Design review of a nanobody against the ClpS core domain

The starting design is a 113-residue nanobody (VHH), modeled against a largely helical face of a ClpS core domain-containing adaptor protein from Chamaesiphon. Every structure and every conclusion about binding here comes from computation, not measurement.

Target sequence: MSVETIEQRSTSRKLAPNYRVLLHNDDFNSMEHVVQVLMTNIPHMSETKAISVMMEAHQNEMALVIVCNQEHAEHYCDVLKSHGLTSTIEPAE

Starting design: DVQLVESGGGLVQPGGSLRLSCAASESIAGILYMAWYRQGPGEQRELVAVIVNDGTAHYADSVKGRFTISRDNAKNMVYLLMSNLRPEDTAVYYCNRLRKGPWGQGTQVTVSS

Structure prediction before any mutation:
């Protein structure tokens, strides 16, 4: 990819959507496990936020974990799945 | 596995208060998260409140501002103080660690006019 192409893509990237990483409720994992996995694997995930995300997924069947670029969202989704959780990604806006 | 016995439920009018108690069979001082759950008629069990062993509490939106969870590690007790009770709060209330089972018998709370 040329330098100009990279710069144009970066400029156009201000208009491109980020991705939402979603956590879904499941019947198999303990809620404590969910909290610990989020805290360990998602950047800047405080205990308070992790508990909030877990409670929202429990109550509403899914919750927003993080918004980030597509490459990172795919990574985080894969990491959550690797710990037995159910996760998906979707374009943000 | 920790056995947990819930008590303190009863019949109360809307706007009333109750304090639920949860007695643990083992020390809870080393248990990072304790919680209260409830299950209304024909409903799935829902997480109501969480208390961290440092005293930090978290609440479901439906009870925020009305319920207070607390723990007394020295007495191996967890409490739920319920205020301004509504008919929608009618349920069997369960104490547990932050997990999906096993469950005790719970304690019935009935809020009716």
């Amino acid at each position: 990819m040329s330098v100009e192409t990279i710069e144009q893509r970066s400029t156009s990237r201000k208009l491109a959507p980020n991705y939402r990483v979603l956590l879904h409720n499941d019947d198999f994992n303990s809620m404590e496990h969910v909290v610990q996995v989020l805290m360990t694997n998602i950047p800047h995930m405080s205990e308070t936020k992790a508990i909030s995300v877990m409670m929202e997924a429990h109550q509403n069947e899914m919750a927003l974990v993080i918004v980030c670029n597509q490459e990172h969202a795919e990574h985080y989704c894969d990491v959550l799945k690797s710990h037995g959780l159910t996760s998906t990604i979707e374009p943000a806006e | 596995d920790v056995q947990l016995v819930e008590s303190g439920g009863g019949l109360v009018q809307p706007g009333g208060s109750l304090r639920l108690s949860c007695a643990a069979s083992e020390s809870i001082a080393g248990i990072l998260y304790m919680a209260w759950y409830r299950q209304g008629p024909g409903e799935q069990r829902e997480l109501v409140a969480v208390i961290v062993n440092d005293g930090t509490a978290h609440y479901a939106d439906s009870v925020k501002g009305r319920f207070t969870i607390s723990r007394d590690n020295a007495k191996n007790m967890v409490y739920l103080l319920m205020s301004n009770l509504r008919p929608e709060d009618t349920a069997v209330y369960y104490c547990n660690r932050l997990r999906k089972g096993p469950w005790g018998q719970g304690t019935q709370v009935t809020v009716s006019s």

Numbering is sequential along each chain, with no antibody scheme. In the binder's CDR1, Tyr33 lies against target Glu32, Val35, Glu47 and Ile51 and hydrogen bonds to Gln36 and Glu47. In CDR2, His58 rests on target Thr48 and Ile51, while Asp54 sits near the like charge of target Glu47. In CDR3, Leu98 covers target Met31, Glu32 and Met54, with a backbone hydrogen bond to Glu32, and Lys100 reaches target Met31 and the Asp26 backbone. Framework Tyr37 meets target Met31, and framework Leu47 meets target Met54 and Met55.

All substitutions are in the binder. Each variant is compared with the parent, the best design up to that point.

When Y33R + H58F is modeled, the complex is strongly destabilized. The variant cannot be placed reliably, so its contacts are unknown. Arginine removes the ring that lay across target Val35 and Ile51, a plausible cost, though the change at 58 cannot be separated from it.

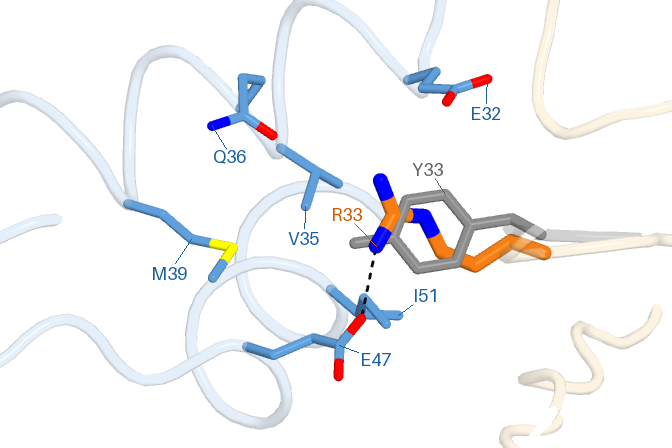
Y33R near target Glu32, Val35, Glu47 and Ile51, with the old side chain gray, the new one orange and target residues blue. Only one of the repeated predictions is pictured each time, with dashes for its possible hydrogen bonds; some don't hold up in repeat predictions, and the text doesn't count them.

H58F + R99K likely gives a poorer binder than the parent. Binder Phe58 covers target Thr48 and Ile51 as histidine did, and position 99 stays marginal, brushing target Glu32 instead of Ser30 and Met31. Binder Tyr33 loses its hydrogen bond to target Gln36, but Asp54 also escapes target Glu47, so the contacts give no clear cause.

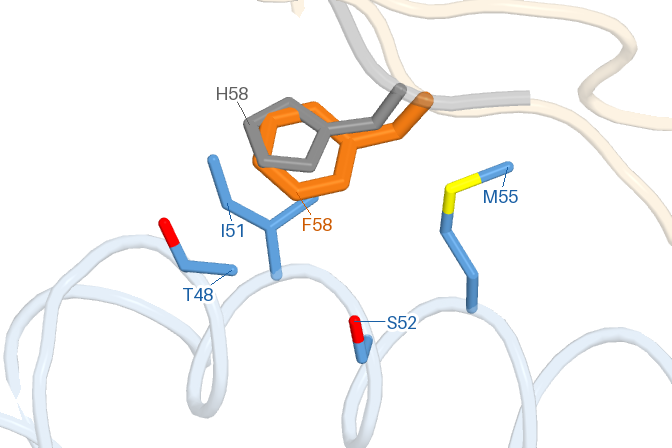
H58F beside target Thr48, Ile51, Ser52 and Met55.

With V50L + L98R applied, binding is presumably much reduced. Binder Leu50 gains contact with target Met31 and Ile51, but Arg98 only grazes Met31, giving up leucine's packing and backbone hydrogen bond. The pose shifts, pulling binder Tyr37 off target Met31 and Tyr33 off Glu47. A charge at 98 probably suits this methionine-rich surface badly.

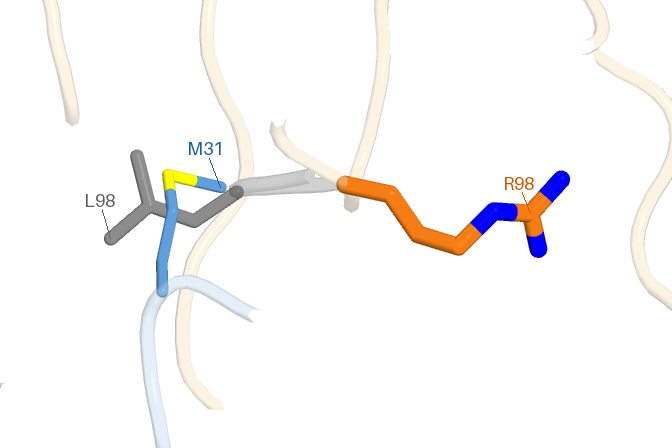
L98R near target Met31, with the old binder laid onto the new pose.

If Y33N + Y59W is introduced, the predicted verdict is severe impairment. No dependable pose emerges. Binder Tyr59 only skimmed target Met55, whereas Tyr33 was central, and a small polar asparagine seems unlikely to cover the same ground. Either substitution could still be responsible.

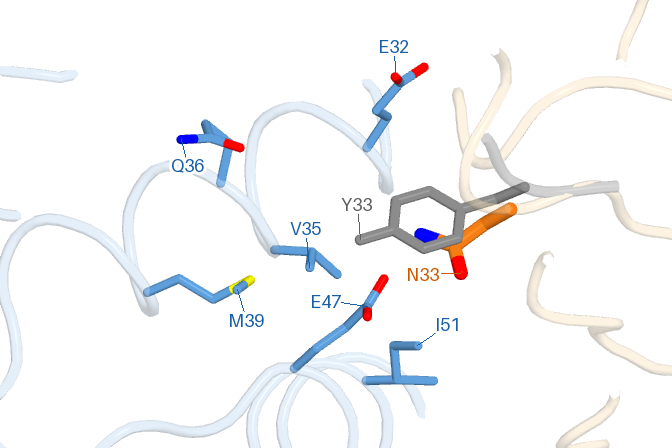
Y33N among target Glu32, Val35, Gln36, Glu47 and Ile51.

Modeling V50F + L98M leaves the complex greatly destabilized, again without a trustworthy placement. Binder Val50 sat just within reach of target Ile51 and Met55, and a phenyl ring may be too bulky there. Methionine keeps position 98 nonpolar, but its own effect cannot be read from this pair.

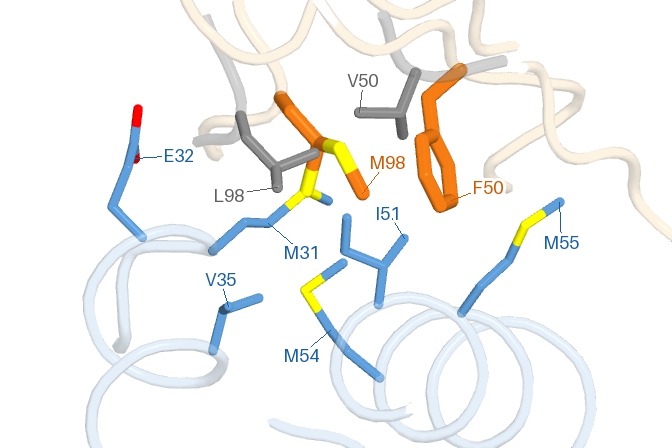
L98M and V50F near target Met31, Glu32, Ile51, Met54 and Met55.

Y33W + R99K likely makes a far poorer binder than the parent. Binder Trp33 keeps tyrosine's packing and its hydrogen bond to target Glu47, though it now only rests against Gln36. Binder Lys99 finds no lasting partner, and Lys100 leaves target Met31 and bonds to the Asn29 backbone. These modest changes do not explain so large a drop.

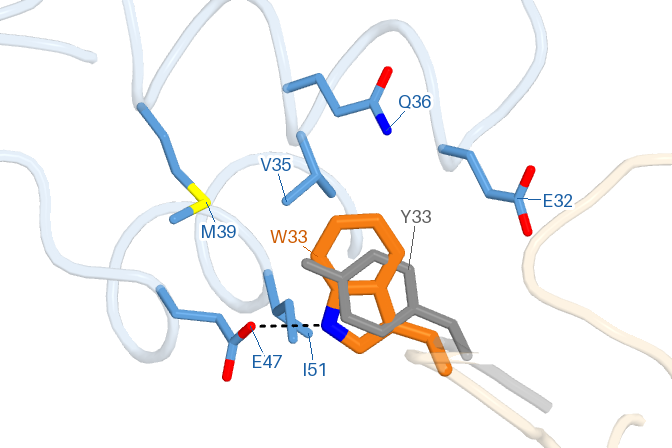
Y33W among target Glu32, Val35, Gln36, Met39, Glu47 and Ile51.

With L32R + H58F in place, binding is presumably enhanced. Binder Leu32 hardly reached target Gln36 and Glu47, whereas Arg32 forms a salt bridge with Glu47. Binder Phe58 keeps the contacts with target Thr48 and Ile51. Elsewhere, binder Leu47 gains target Met31, Asp61 gains a backbone hydrogen bond with Gln59, and Lys100 meets Asn29. As with H58F + R99K, binder Tyr33 loses its bond to target Gln36 and Asp54 moves away from Glu47. The salt bridge is a plausible source of the gain, though it is not tested alone. This variant becomes the parent.

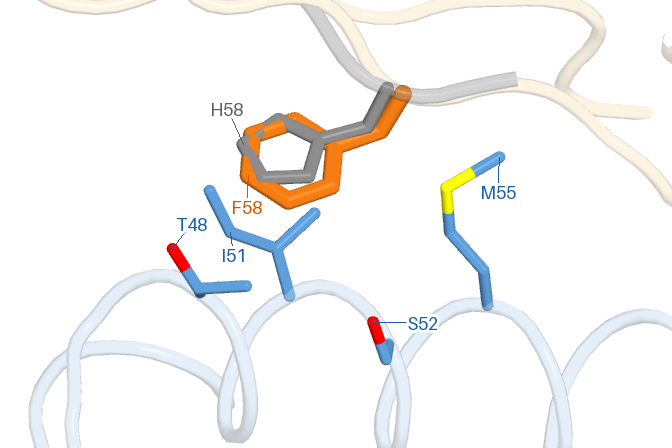
H58F beside target Thr48, Ile51, Ser52 and Met55.

On introducing L98M + R99K, the predicted verdict is improvement. Binder Met98 retains leucine's contacts and adds a backbone hydrogen bond with target Met31, perhaps because its flexible, unbranched side chain lets the loop settle closer. In this parent, Arg99 already forms a salt bridge with target Glu32, and lysine preserves it. Both substitutions have appeared in unsuccessful pairs, so context evidently matters. Both are carried forward.

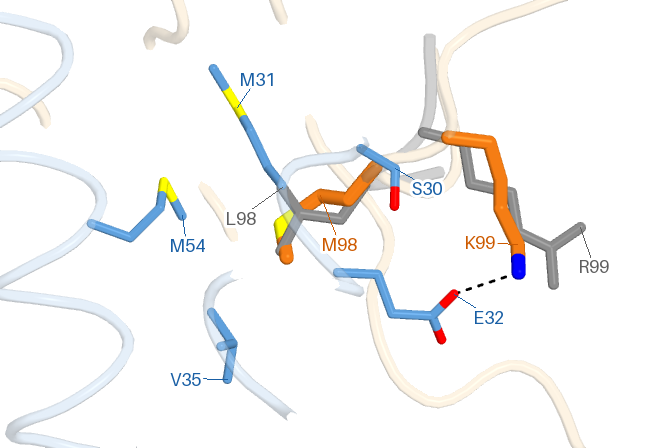
L98M and R99K near target Ser30, Met31, Glu32, Val35 and Met54.

When K99S + K100P is modeled, the complex is heavily destabilized. Binder Ser99 cannot make the salt bridge to target Glu32. Pro100 touches only target Ser30, where lysine lay along Phe28, Asn29 and Ser30 and hydrogen bonded to the Phe28 backbone. Binder Met98 also loses its backbone bond to target Glu32, and Tyr37 and Leu47 leave Met31. Shortening both lysines appears to loosen the region around CDR3.

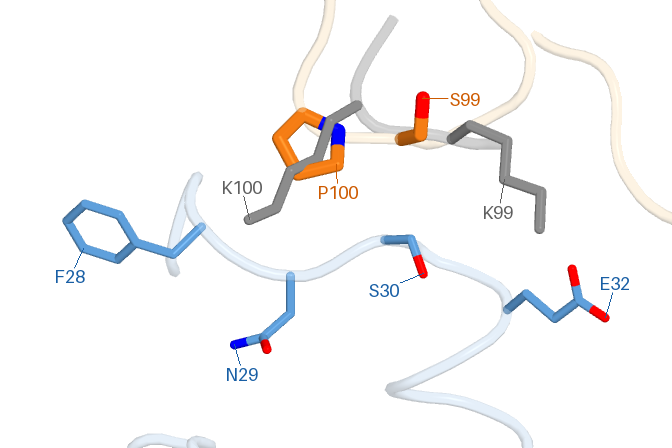
K100P and K99S near target Phe28, Asn29, Ser30 and Glu32.

Y33W + V52T likely yields a better binder than the parent. Here binder Tyr33 had contacted only target Glu32 and Glu47. Tryptophan keeps these, including the Glu47 hydrogen bond, and spreads over Val35, Gln36, Met39 and Ile51. Binder Thr52 settles against target Glu47, which valine only brushed, and Val50 closes on Ile51. The broader ring and a small polar neighbor seem to suit this partly acidic, partly nonpolar patch. Since Y33W fared badly alongside R99K in the starting design, its value probably depends on its surroundings. This pair joins the parent.

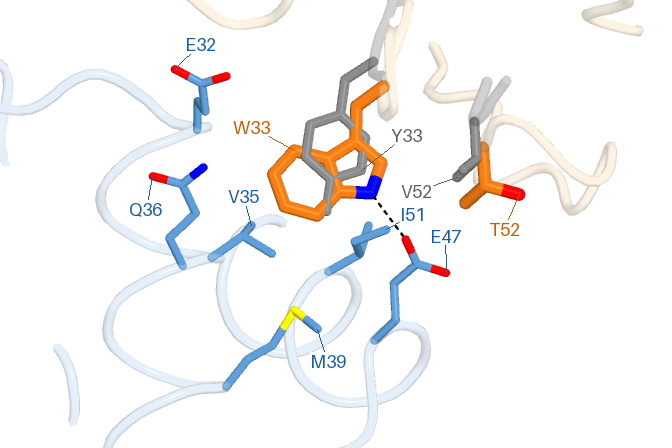
Y33W and V52T among target Glu32, Val35, Gln36, Met39, Glu47 and Ile51.

With R32Y + V50L applied, binding is presumably sharply reduced, and the model offers no reliable arrangement. Tyrosine cannot replace the salt bridge from binder Arg32 to target Glu47, and leucine enlarges a residue already in contact with target Ile51. Every enlargement of binder Val50 so far accompanies a large predicted loss, though always with a second substitution.

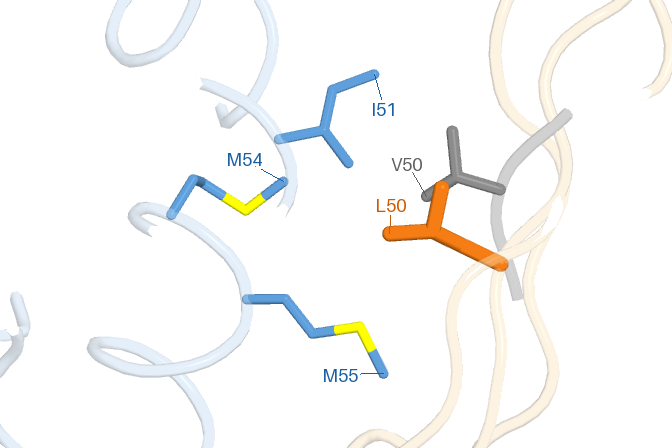
V50L near target Ile51, Met54 and Met55.

If W33R + T52K is introduced, the expected verdict is major impairment. Binder Arg33 forms salt bridges with target Glu32 and Glu47, and Lys52 pairs with Glu47 and hydrogen bonds to Thr48. However, the ring's coverage of target Val35, Gln36 and Met39 is gone, and binder Lys99 loses its bridge to Glu32. The added charges may simply compete for glutamates that already have partners, while leaving nonpolar surface bare.

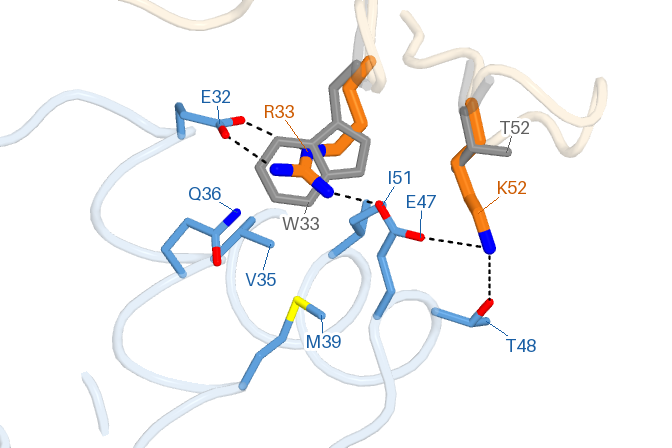
W33R and T52K among target Glu32, Val35, Met39, Glu47, Thr48 and Ile51.

Modeled with Y59W + M98V, the complex is greatly destabilized and has no credible pose. Valine is short and branched near the backbone, so it may fail to reach target Met31 and Met54 as binder Met98 does. Tryptophan at the peripheral position 59 also featured in an earlier variant that could not be placed, so it may contribute.

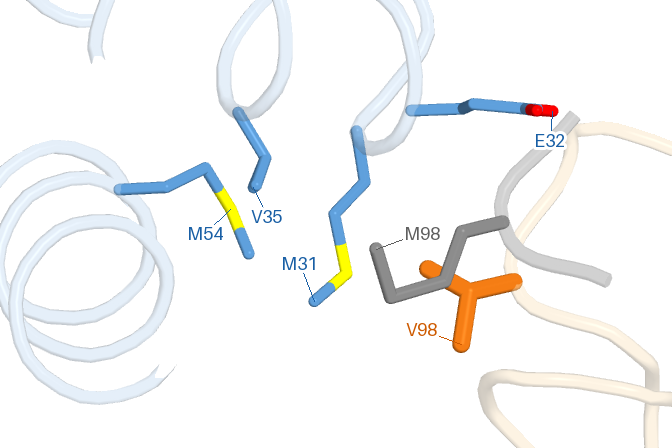
M98V near target Met31, Glu32, Val35 and Met54.

F58Y + K100R likely produces a much poorer binder than the parent. Binder Tyr58 adds a hydrogen bond to target Thr48 but loses phenylalanine's contact with Met55. Arg100 keeps lysine's contacts and adds a bond to the target's Phe28 backbone. Meanwhile binder Val50 parts from target Ile51, and Thr52 from Glu47. Looser CDR2 packing may outweigh the new bonds, but it hardly explains the size of the loss.

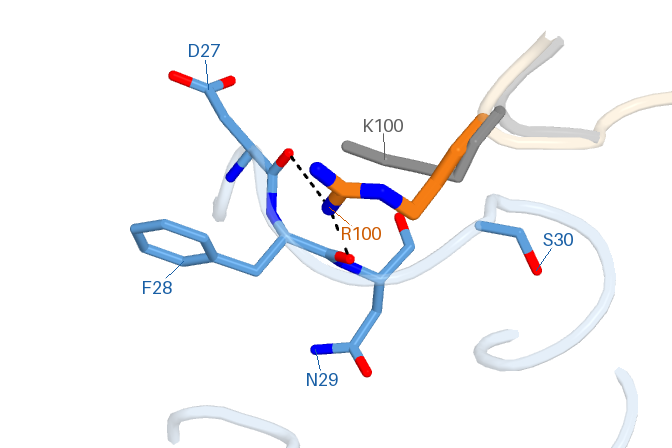
K100R along target Asp27, Phe28, Asn29 and Ser30.

With W33H + M98Q in place, binding is presumably greatly reduced. Binder His33 still hydrogen bonds to target Glu47 but trades tryptophan's broad footprint for a contact with Met31. Gln98, close to methionine in length but polar, only grazes target Met31 and loses the backbone bonds. Binder Tyr37 and Leu47 also slip off Met31. Nonpolar coverage appears to matter at these positions, although their shares cannot be separated.

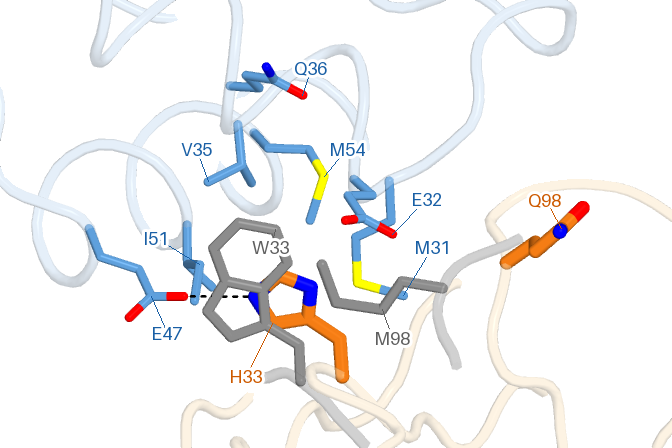
W33H and M98Q among target Met31, Glu32, Val35, Glu47, Ile51 and Met54.

On introducing F58N + Y59R, the predicted verdict is impairment. Binder Asn58 keeps target Ile51 and hydrogen bonds to the Thr48 backbone, but gives up the ring's packing against Thr48 and Met55. Arg59 stays as marginal as tyrosine was. Backbone hydrogen bonds from binder Leu47 to target His58 and binder Asp61 to target Gln59 disappear, suggesting that this edge of the interface loosens.

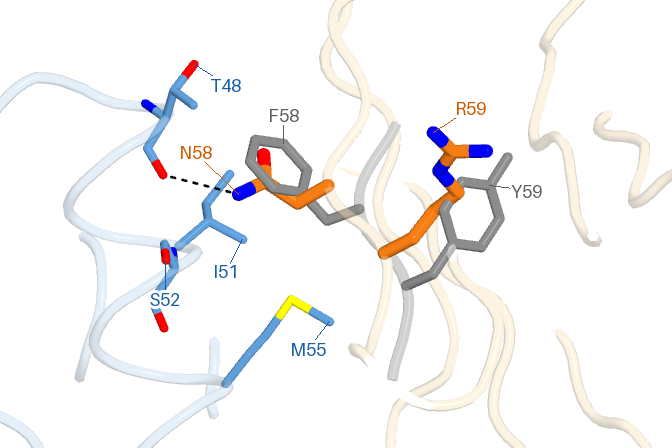
F58N and Y59R near target Thr48, Ile51, Ser52 and Met55.

The best design overall carries L32R + Y33W + V52T + H58F + L98M + R99K. It is predicted to bind far better than the starting design, and its interface is modeled with confidence.

Final design: DVQLVESGGGLVQPGGSLRLSCAASESIAGIRWMAWYRQGPGEQRELVAVITNDGTAFYADSVKGRFTISRDNAKNMVYLLMSNLRPEDTAVYYCNRMKKGPWGQGTQVTVSS

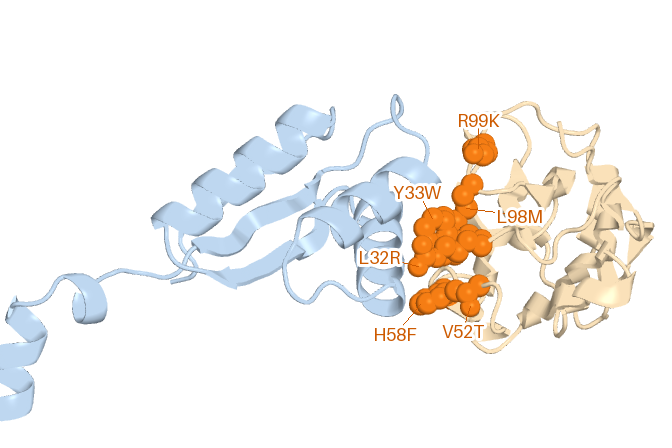
The whole final complex, with the target pale blue, the binder pale orange and side chains that differ from the start as orange spheres.

The predictions favor a binder that covers the target's nonpolar surface and gives each of two glutamates a positive partner. At binder position 33 they favor a large aromatic residue spanning target Val35, Met39 and Ile51, with tryptophan working alongside Arg32 and Thr52. Position 98 suits a flexible nonpolar side chain such as methionine, which lies against target Met31 and Met54 and allows backbone bonds to Met31 and Glu32. Framework Tyr37 and Leu47 complete that cover, while binder Phe58 and the small Val50 meet target Ile51. Binder Arg32 pairs with target Glu47, Lys99 pairs with target Glu32, and Lys100 follows the target loop from Asp27 to Ser30. Binder Asp54 lies near target Glu47 in the final model, a possible repulsion that remains untested.

The predictions disfavor small or charged residues at binder position 33, polar or short ones at 98, extra bulk at 50, and removal of the positive charges at 32, 99 and 100. New hydrogen bonds or salt bridges do not appear to repay lost packing. Because every variant changes two positions, these preferences are inferences about combinations, and a substitution is best judged in the design that will carry it.